# Reading a Nanobody Interface, One Substitution at a Time

The target is a DUF2922 domain-containing protein from Bacillales, and the binder is a nanobody. Residues are numbered sequentially along each chain.

Target sequence: MAKTLELNFMTETGKVSRLAIDNPKEPIDQAVVKQSMEQIIASNAFHSPNGNYTAVESARVIERNVTDYEIV

Starting nanobody, the first reference: QVQLVESGGGVVQPGRSLRLSCAASGSISNIKIMGWYRQAPGKQRELVASIYSRNGGTNYADSVKGRFTISRDNSKNTMYLQMNSLKPEDTAVYYCYAYKLISSDPDYQRLESYWGQGTQVTVSS

Modelled complex:
Amino acid sequence: MAKTLELNFMTETGKVSRLAIDNPKEPIDQAVVKQSMEQIIASNAFHSPNGNYTAVESARVIERNVTDYEIV
Amino acid sequence: QVQLVESGGGVVQPGRSLRLSCAASGSISNIKIMGWYRQAPGKQRELVASIYSRNGGTNYADSVKGRFTISRDNSKNTMYLQMNSLKPEDTAVYYCYAYKLISSDPDYQRLESYWGQGTQVTVSS
């Protein structure tokens, strides 16, 4: 099953910017996710139109399941 | 598609050093983050060190600060982890990881994750 880990960051303008990680390493641990987001903020390694990331906003896992039906 | 191959693990006595290598190959442009995590049996995965392509910045877990150094040789597409003053609590499988940018939308950047197969480090008397 395909999963995406969406990371939402506050930016310098106060708008939210998103990083999505496709096929993240499982199991996904909340404490590890928070640590990773804080390190990404401290790195200033990602640019957005609204400036550098300043704080963790939220994170979520999106899992997509598809069932195909043959319509004859 | 990115392949990551770790090497340099082994069995060493406390106080000794090891150097881990992670060679990256394939479609390696736009790798934004590389680093190491480790996992000991029965423990949660620990992010050990990261290196960032934009500014060459690094981060370390508190448990390894001052003892471990992450670096990257862009000419060889290889990342290194120098592990000094090794302790029994450093015993774990060490995994190289990389996040590659696959979308250019600056407000919704998408990264694909890649992981090596791991290399065992054992620190014991």

Every structure and every effect described here is a computer prediction, judged at the modelled binding interface, and none has been measured.

## CDR3 against the target's strands

The first mutant carries Y108D, in the nanobody's CDR3. In the reference, Y108 hydrogen-bonds to the target's E6 and lies against E6, R18 and A20, all on strands. The substitution removes a large aromatic ring and introduces a negative charge. It is predicted to be harmless, with no real gain, so the reference stays as it is. D108 now forms a salt bridge with the target's R18. That charge pairing may make up for the lost aromatic contact.

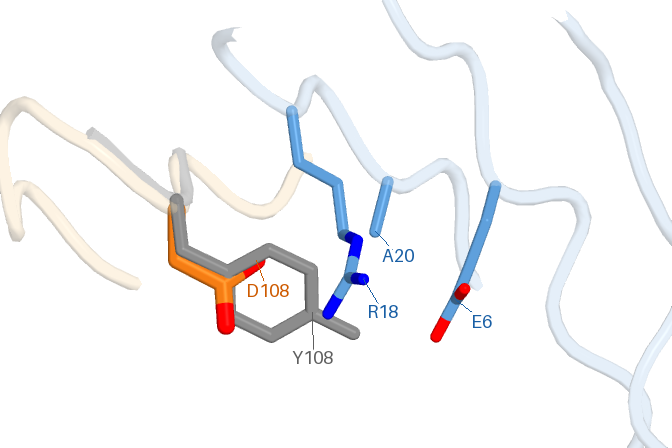
Y108D, with the old side chain in gray, the new one in orange and target residues E6, R18 and A20 in blue. Each close-up shows one of several predicted models, with close polar atoms joined by dashes; the discussion ignores those that don't recur across predictions.

## CDR2 over the helix end and the loop after it

Next comes R54L, in CDR2. The side chain of R54 hydrogen-bonds to the backbone of the target's N44 and also touches A45 and H47, in the loop that follows a helix. The calculation neither favors nor disfavors the change, and the reference is kept. L54 still covers A45, while the nanobody's framework residues Y37 and L47 pick up contacts with the target's S36 and Q35. These may offset the lost hydrogen bond.

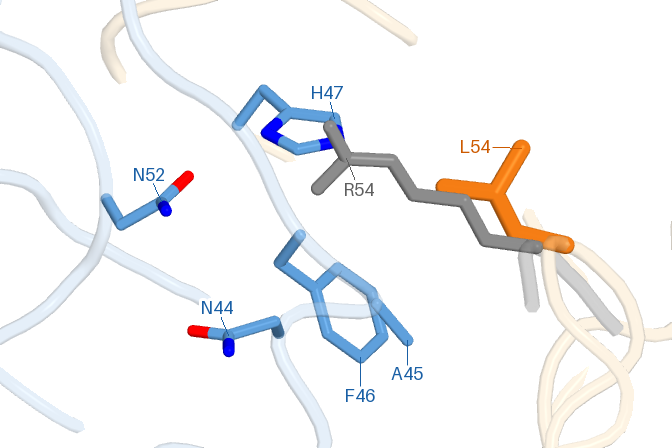
R54L, with target residues N44, A45, F46, H47 and N52.

Y52D changes another CDR2 residue. Y52 rests on the target's S43, at the helix end, and on A45 just beyond it. Replacing it with aspartate is predicted to be neutral for the complex, so Y52 remains in the reference. D52 makes only slight contact with A45. Around it, the nanobody's K32 and I33 gain contacts with A45, but R54 loses its own, and N55 and S113 each lose a hydrogen bond. The gains and losses plausibly balance.

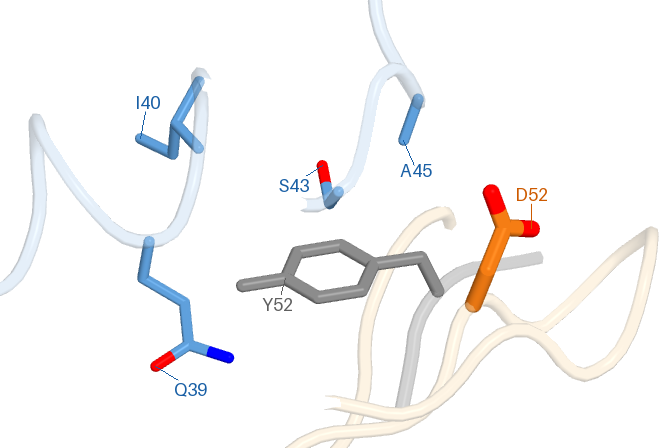
Y52D, with target residues Q39, I40, S43 and A45.

The fourth mutant returns to position 54 with R54G. The same arginine contacts are at stake, those with N44, A45 and H47, but glycine has no side chain with which to replace any of them. Even so, the substitution is predicted to be harmless, and the reference does not change. G54 has no lasting contact with the target. The likely inference is that the arginine's contacts contribute little overall, which also fits the result for R54L.

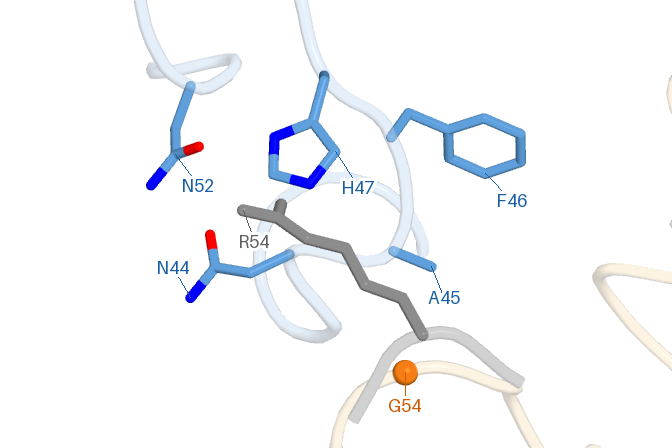
R54G, with target residues N44, A45, F46, H47 and N52.

Y52V puts a smaller, nonpolar side chain where Y52 meets S43 and A45. This one is predicted to stabilize the complex, and the mutant becomes the new reference. V52 keeps both contacts. I33 gains A45, Y37 gains a hydrogen bond to S36, and R45 reaches V32. As with Y52D, contacts made by R54, N55 and S113 are lost. What sets valine apart from aspartate is that it still packs against S43 and A45, perhaps because it is compact and uncharged.

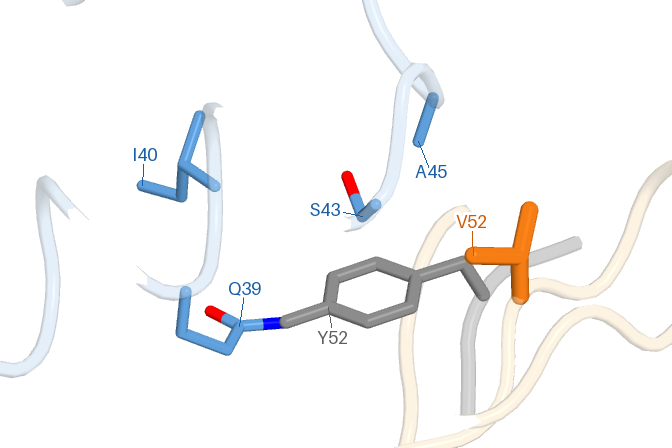
Y52V, with target residues Q39, I40, S43 and A45.

## The CDR3 core and its surroundings

L111D goes to the middle of the CDR3 contact. L111 sits against the target's L19, I21 and F46, while its backbone pairs with the backbones of A20 and D22. Aspartate is strongly disfavored by the calculation, and the reference is retained. The model gives no reliable placement for the new residue, so its contacts cannot be read. A charged side chain is probably a poor match for three nonpolar neighbors.

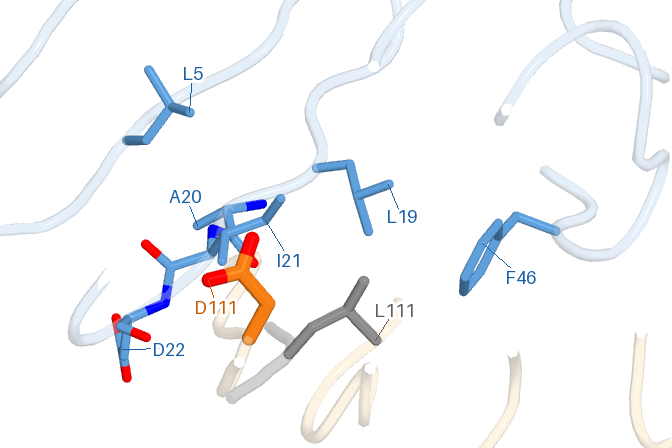
L111D, laid onto the earlier design's pose, with target residues L5, L19, A20, I21, D22 and F46.

G57I adds a bulky nonpolar side chain in CDR2, where G57 has no lasting contact with the target. The outcome is level with the reference, which therefore stands. I57 only grazes A42 and S43, and I33 gains a contact with Q39. Extra nonpolar surface probably brings little when it meets the target so lightly.

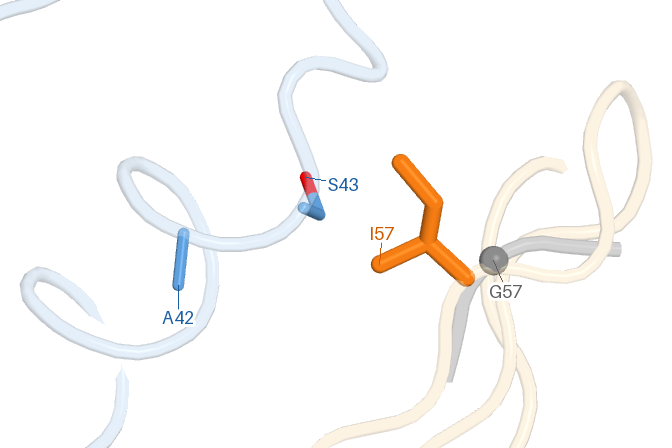
G57I, with target residues A42 and S43.

Y97T shortens a CDR3 side chain that makes no lasting contact with the target. The substitution is nonetheless predicted to destabilize the complex, and Y97 is kept. T97 does not touch the target either. The changes appear elsewhere: R45 loses V32, while E112 and S113 lose hydrogen bonds to N23. The contacts do not fully explain the result, though losing a large aromatic side chain may disturb the binder's own packing.

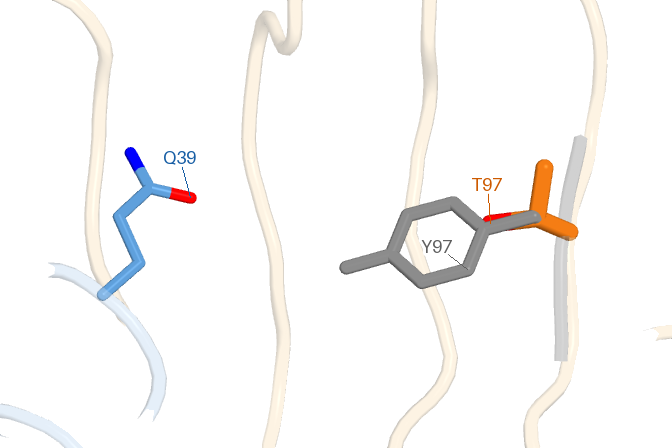
Y97T, with target residue Q39.

L111H tests histidine in place of the leucine that contacts L19, I21 and F46. Histidine is aromatic but more polar than leucine. The calculation disfavors it strongly, and L111 stays in the reference. Once again the new residue has no trustworthy modelled position. The likely reason is polarity: a ring alone does not replace a fully nonpolar side chain here.

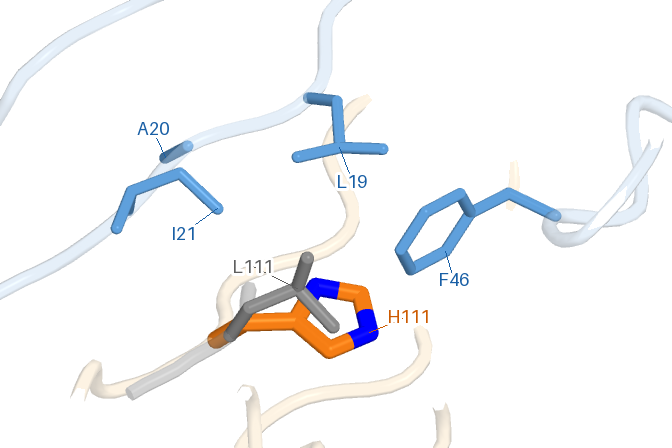
L111H, with target residues L19, A20, I21 and F46.

Y99R, also in CDR3, replaces an aromatic residue that packs against the target's I21. Arginine is long and positively charged. The substitution is predicted to be severely harmful, so Y99 is retained. R99 cannot be placed with confidence, which leaves no new contacts to interpret. A charge beside nonpolar I21 is a plausible source of the trouble.

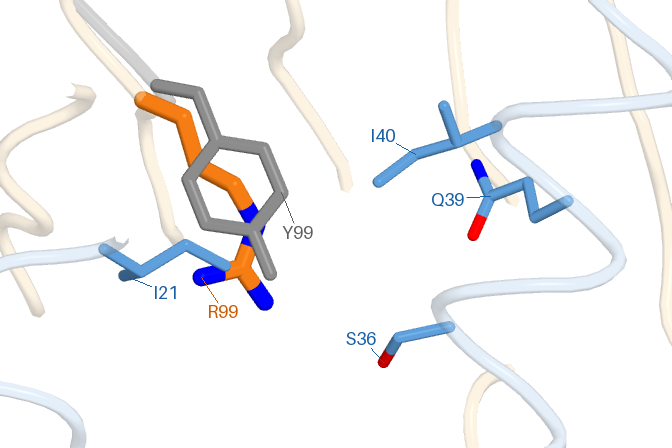
Y99R, with target residues I21, S36, Q39 and I40.

The next mutant combines two substitutions, S50T in CDR2 and Q109P in CDR3. S50 hydrogen-bonds to the target's Q39. Q109 pairs through its backbone with R18 and A20, and its side chain hydrogen-bonds to the backbone of H47. Together the changes are predicted to be helpful, and this mutant becomes the reference. T50 now only brushes Q39. P109 gives up the contacts with R18 and H47, keeps the backbone pairing with A20 and packs on L19, as Y108 now does too. Added nonpolar contact at L19 may help, but this pair cannot show which substitution matters.

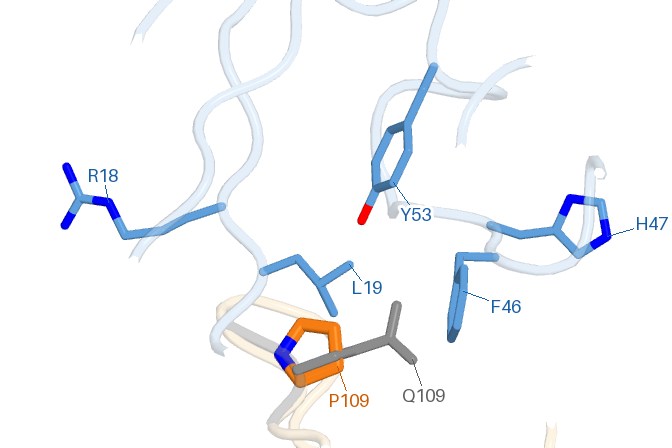
Q109P, from the mutant that also carries S50T, with target residues R18, L19, F46, H47 and Y53.

## CDR1 and CDR2 beside A45 and F46

I33L is a subtle change in CDR1, swapping one nonpolar side chain for another of the same size but different shape. I33 packs against the target's A45 and F46. The prediction shows no meaningful effect, and I33 stays. L33 makes only light contact with S43. The visible loss of packing does not explain the neutral result, although the two residues are chemically very similar.

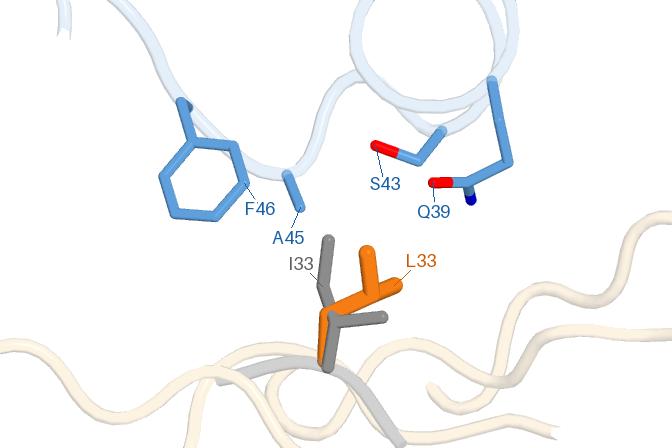
I33L, with target residues Q39, S43, A45 and F46.

V52Y restores the original tyrosine in CDR2, now in a reference that also contains T50 and P109. V52 packs on S43 and A45. The reversal is predicted to destabilize the complex, so valine is kept. Y52 retains both contacts and adds a side-chain hydrogen bond to the backbone of Q39, and Q44 reaches D29, but K32 loses F46. The larger tyrosine may fit less easily, at a cost its extra hydrogen bond does not repay.

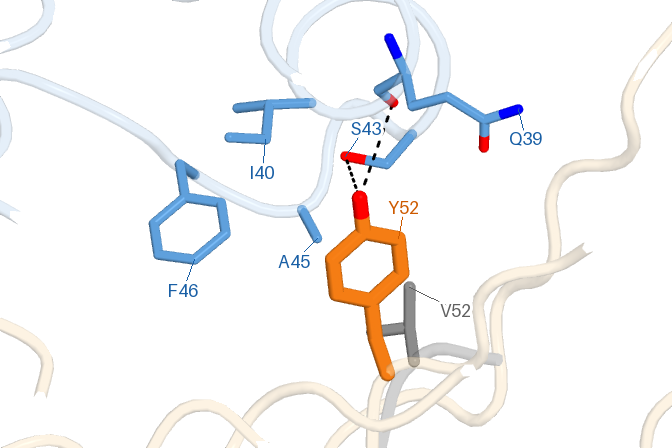
V52Y, with target residues Q39, I40, S43, A45 and F46.

## The end of CDR3, and the helix once more

E112I replaces a negatively charged CDR3 residue that lightly touches the target's D22 and N23. The calculation favors isoleucine, and the mutant becomes the reference. I112 packs more fully on both residues. Nearby, R110 gains packing on D22, and S113 gains a side-chain hydrogen bond to the D22 backbone. Removing a negative charge from beside the acidic D22 is a likely benefit.

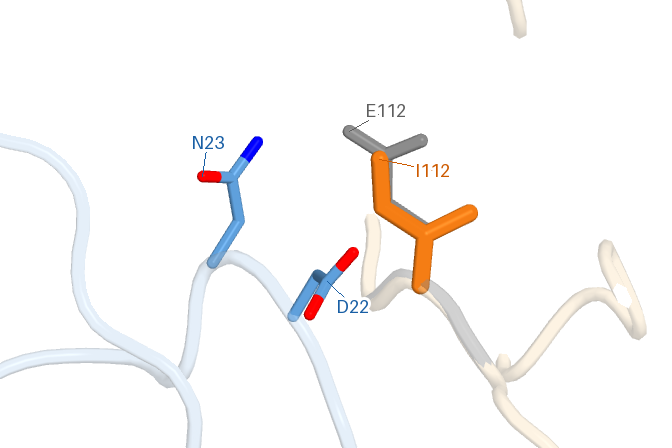
E112I, with target residues D22 and N23.

L111N offers a polar but uncharged replacement for L111, whose neighbors are still L19, I21 and F46. It is predicted to be harmful, so leucine remains. N111 keeps the backbone pairing with A20 and D22, adds a side-chain hydrogen bond to the A20 backbone and still touches I21 and F46, but it loses L19. The new hydrogen bond apparently does not compensate for reduced nonpolar contact.

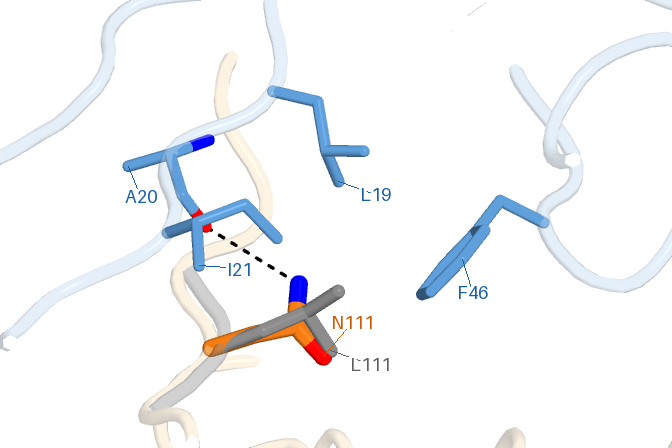
L111N, with target residues L19, A20, I21 and F46.

S113I brings a large nonpolar side chain to the end of CDR3. The side chain of S113 hydrogen-bonds to the backbones of D22 and N23, while its own backbone pairs with D22. The change is disfavored by the calculation, and S113 is kept. I113 packs on I21, preserves the backbone pairing and gains a backbone hydrogen bond to N23, while R45 loses V32. Isoleucine cannot make the serine's side-chain hydrogen bonds, which may be the main cost.

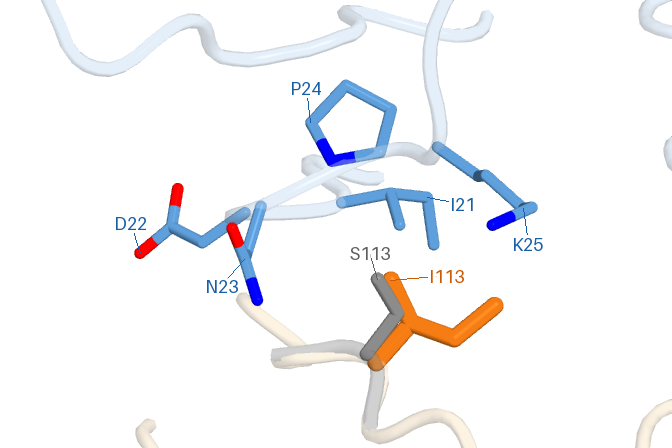
S113I, with target residues I21, D22, N23, P24 and K25.

V52Y is tried again, now alongside I112. In this reference V52 packs on S43 alone. Tyrosine is again predicted to be harmful, and valine stays. Y52 holds S43 and gains a side-chain hydrogen bond to the backbone of Q39, yet K32 loses F46, I33 loses A45 and T50 loses its packing on Q39. The bulkier side chain may be disturbing its neighbors.

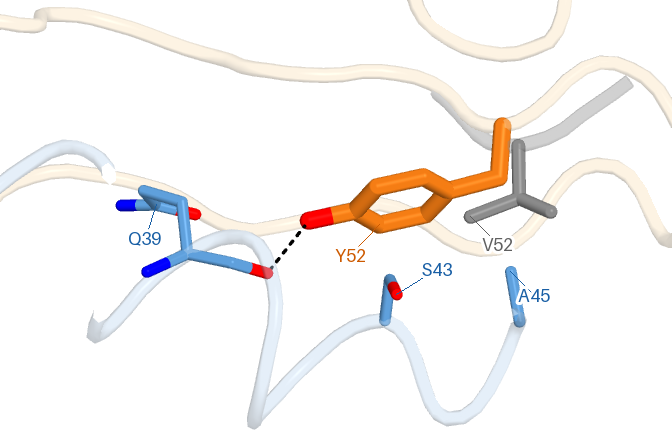
V52Y in the later reference, with target residues Q39, S43 and A45.

P109Q reverses one half of the earlier double substitution and leaves T50 in place. P109 packs on L19 and pairs through its backbone with A20. Going back to glutamine is predicted to destabilize the complex, so proline is retained. Q109 recovers its hydrogen bonds with R18 and H47, but packing on L19 disappears, both its own and that of Y108. R54 and R110 lose contacts as well. This isolates a predicted benefit of proline in the present reference, plausibly linked to nonpolar contact with L19.

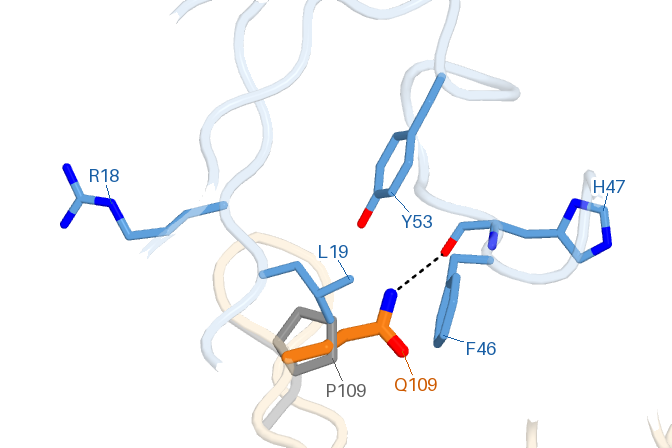
P109Q, with target residues R18, L19, F46, H47 and Y53.

S113G removes the serine side chain and its hydrogen bonds to the backbones of D22 and N23. The mutant is predicted to be less stable than the reference, which stands. G113 keeps the backbone pairing with D22 and gains a backbone hydrogen bond to N23. Some framework contacts appear, while K32 loses F46 and Y95 loses K25. As with S113I, the absence of the serine's side-chain hydrogen bonds is a reasonable explanation.

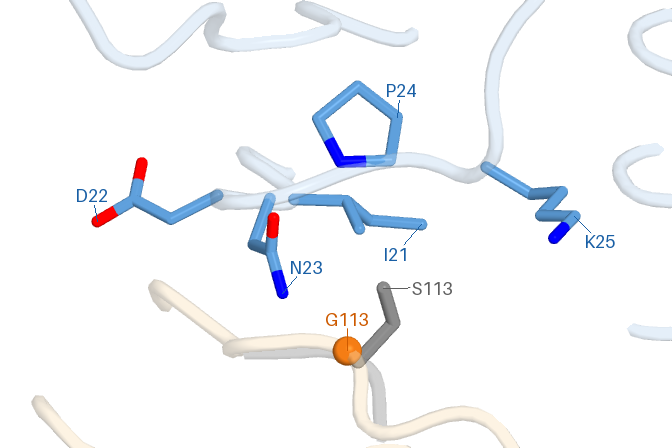
S113G, with target residues I21, D22, N23, P24 and K25.

The best design overall is therefore the mutant that introduced E112I. It carries S50T, Y52V, Q109P and E112I, and it is predicted to be far better than the starting nanobody, with moderate confidence in its modelled interface.

Final nanobody: QVQLVESGGGVVQPGRSLRLSCAASGSISNIKIMGWYRQAPGKQRELVATIVSRNGGTNYADSVKGRFTISRDNSKNTMYLQMNSLKPEDTAVYYCYAYKLISSDPDYPRLISYWGQGTQVTVSS

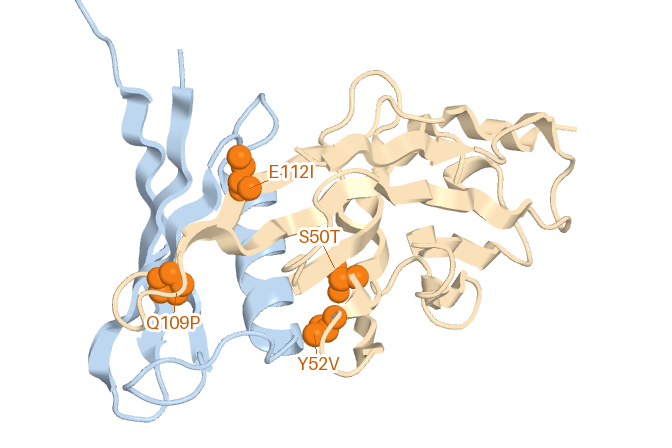
The whole final complex, with the target in pale blue, the binder in pale orange and the side chains that differ from the start as orange spheres.

## What this target wants from a binder

The predictions favor a CDR3 that lies along the target's strand from R18 to D22 and matches its chemistry residue by residue. Position 111 needs a nonpolar side chain against L19, I21 and F46: leucine outperforms aspartate, histidine and asparagine, even though asparagine keeps the backbone pairing. Position 99 favors tyrosine over arginine beside I21. At 109, proline is preferred to glutamine, while the separate effect of threonine at 50 remains unknown.

Near D22 and N23, the calculation favors isoleucine over glutamate at 112, and serine at 113 over both isoleucine and glycine. One position rewards nonpolar packing without a negative charge, while its neighbor rewards a small side chain that can hydrogen-bond. R110, never varied, forms a salt bridge with D22 and is sensible to keep.

At the helix end, compact valine at 52 is preferred to tyrosine, whereas aspartate merely matched tyrosine in the starting design. Positions 33, 54, 57 and 108 look tolerant of the few changes tried, although each was tested in only one reference. Y97 deserves caution: it does not touch the target, yet threonine there is predicted to be harmful. The main things to avoid are charge or added polarity at the nonpolar core, a negative charge beside D22, and the assumption that one more hydrogen bond always repays lost packing.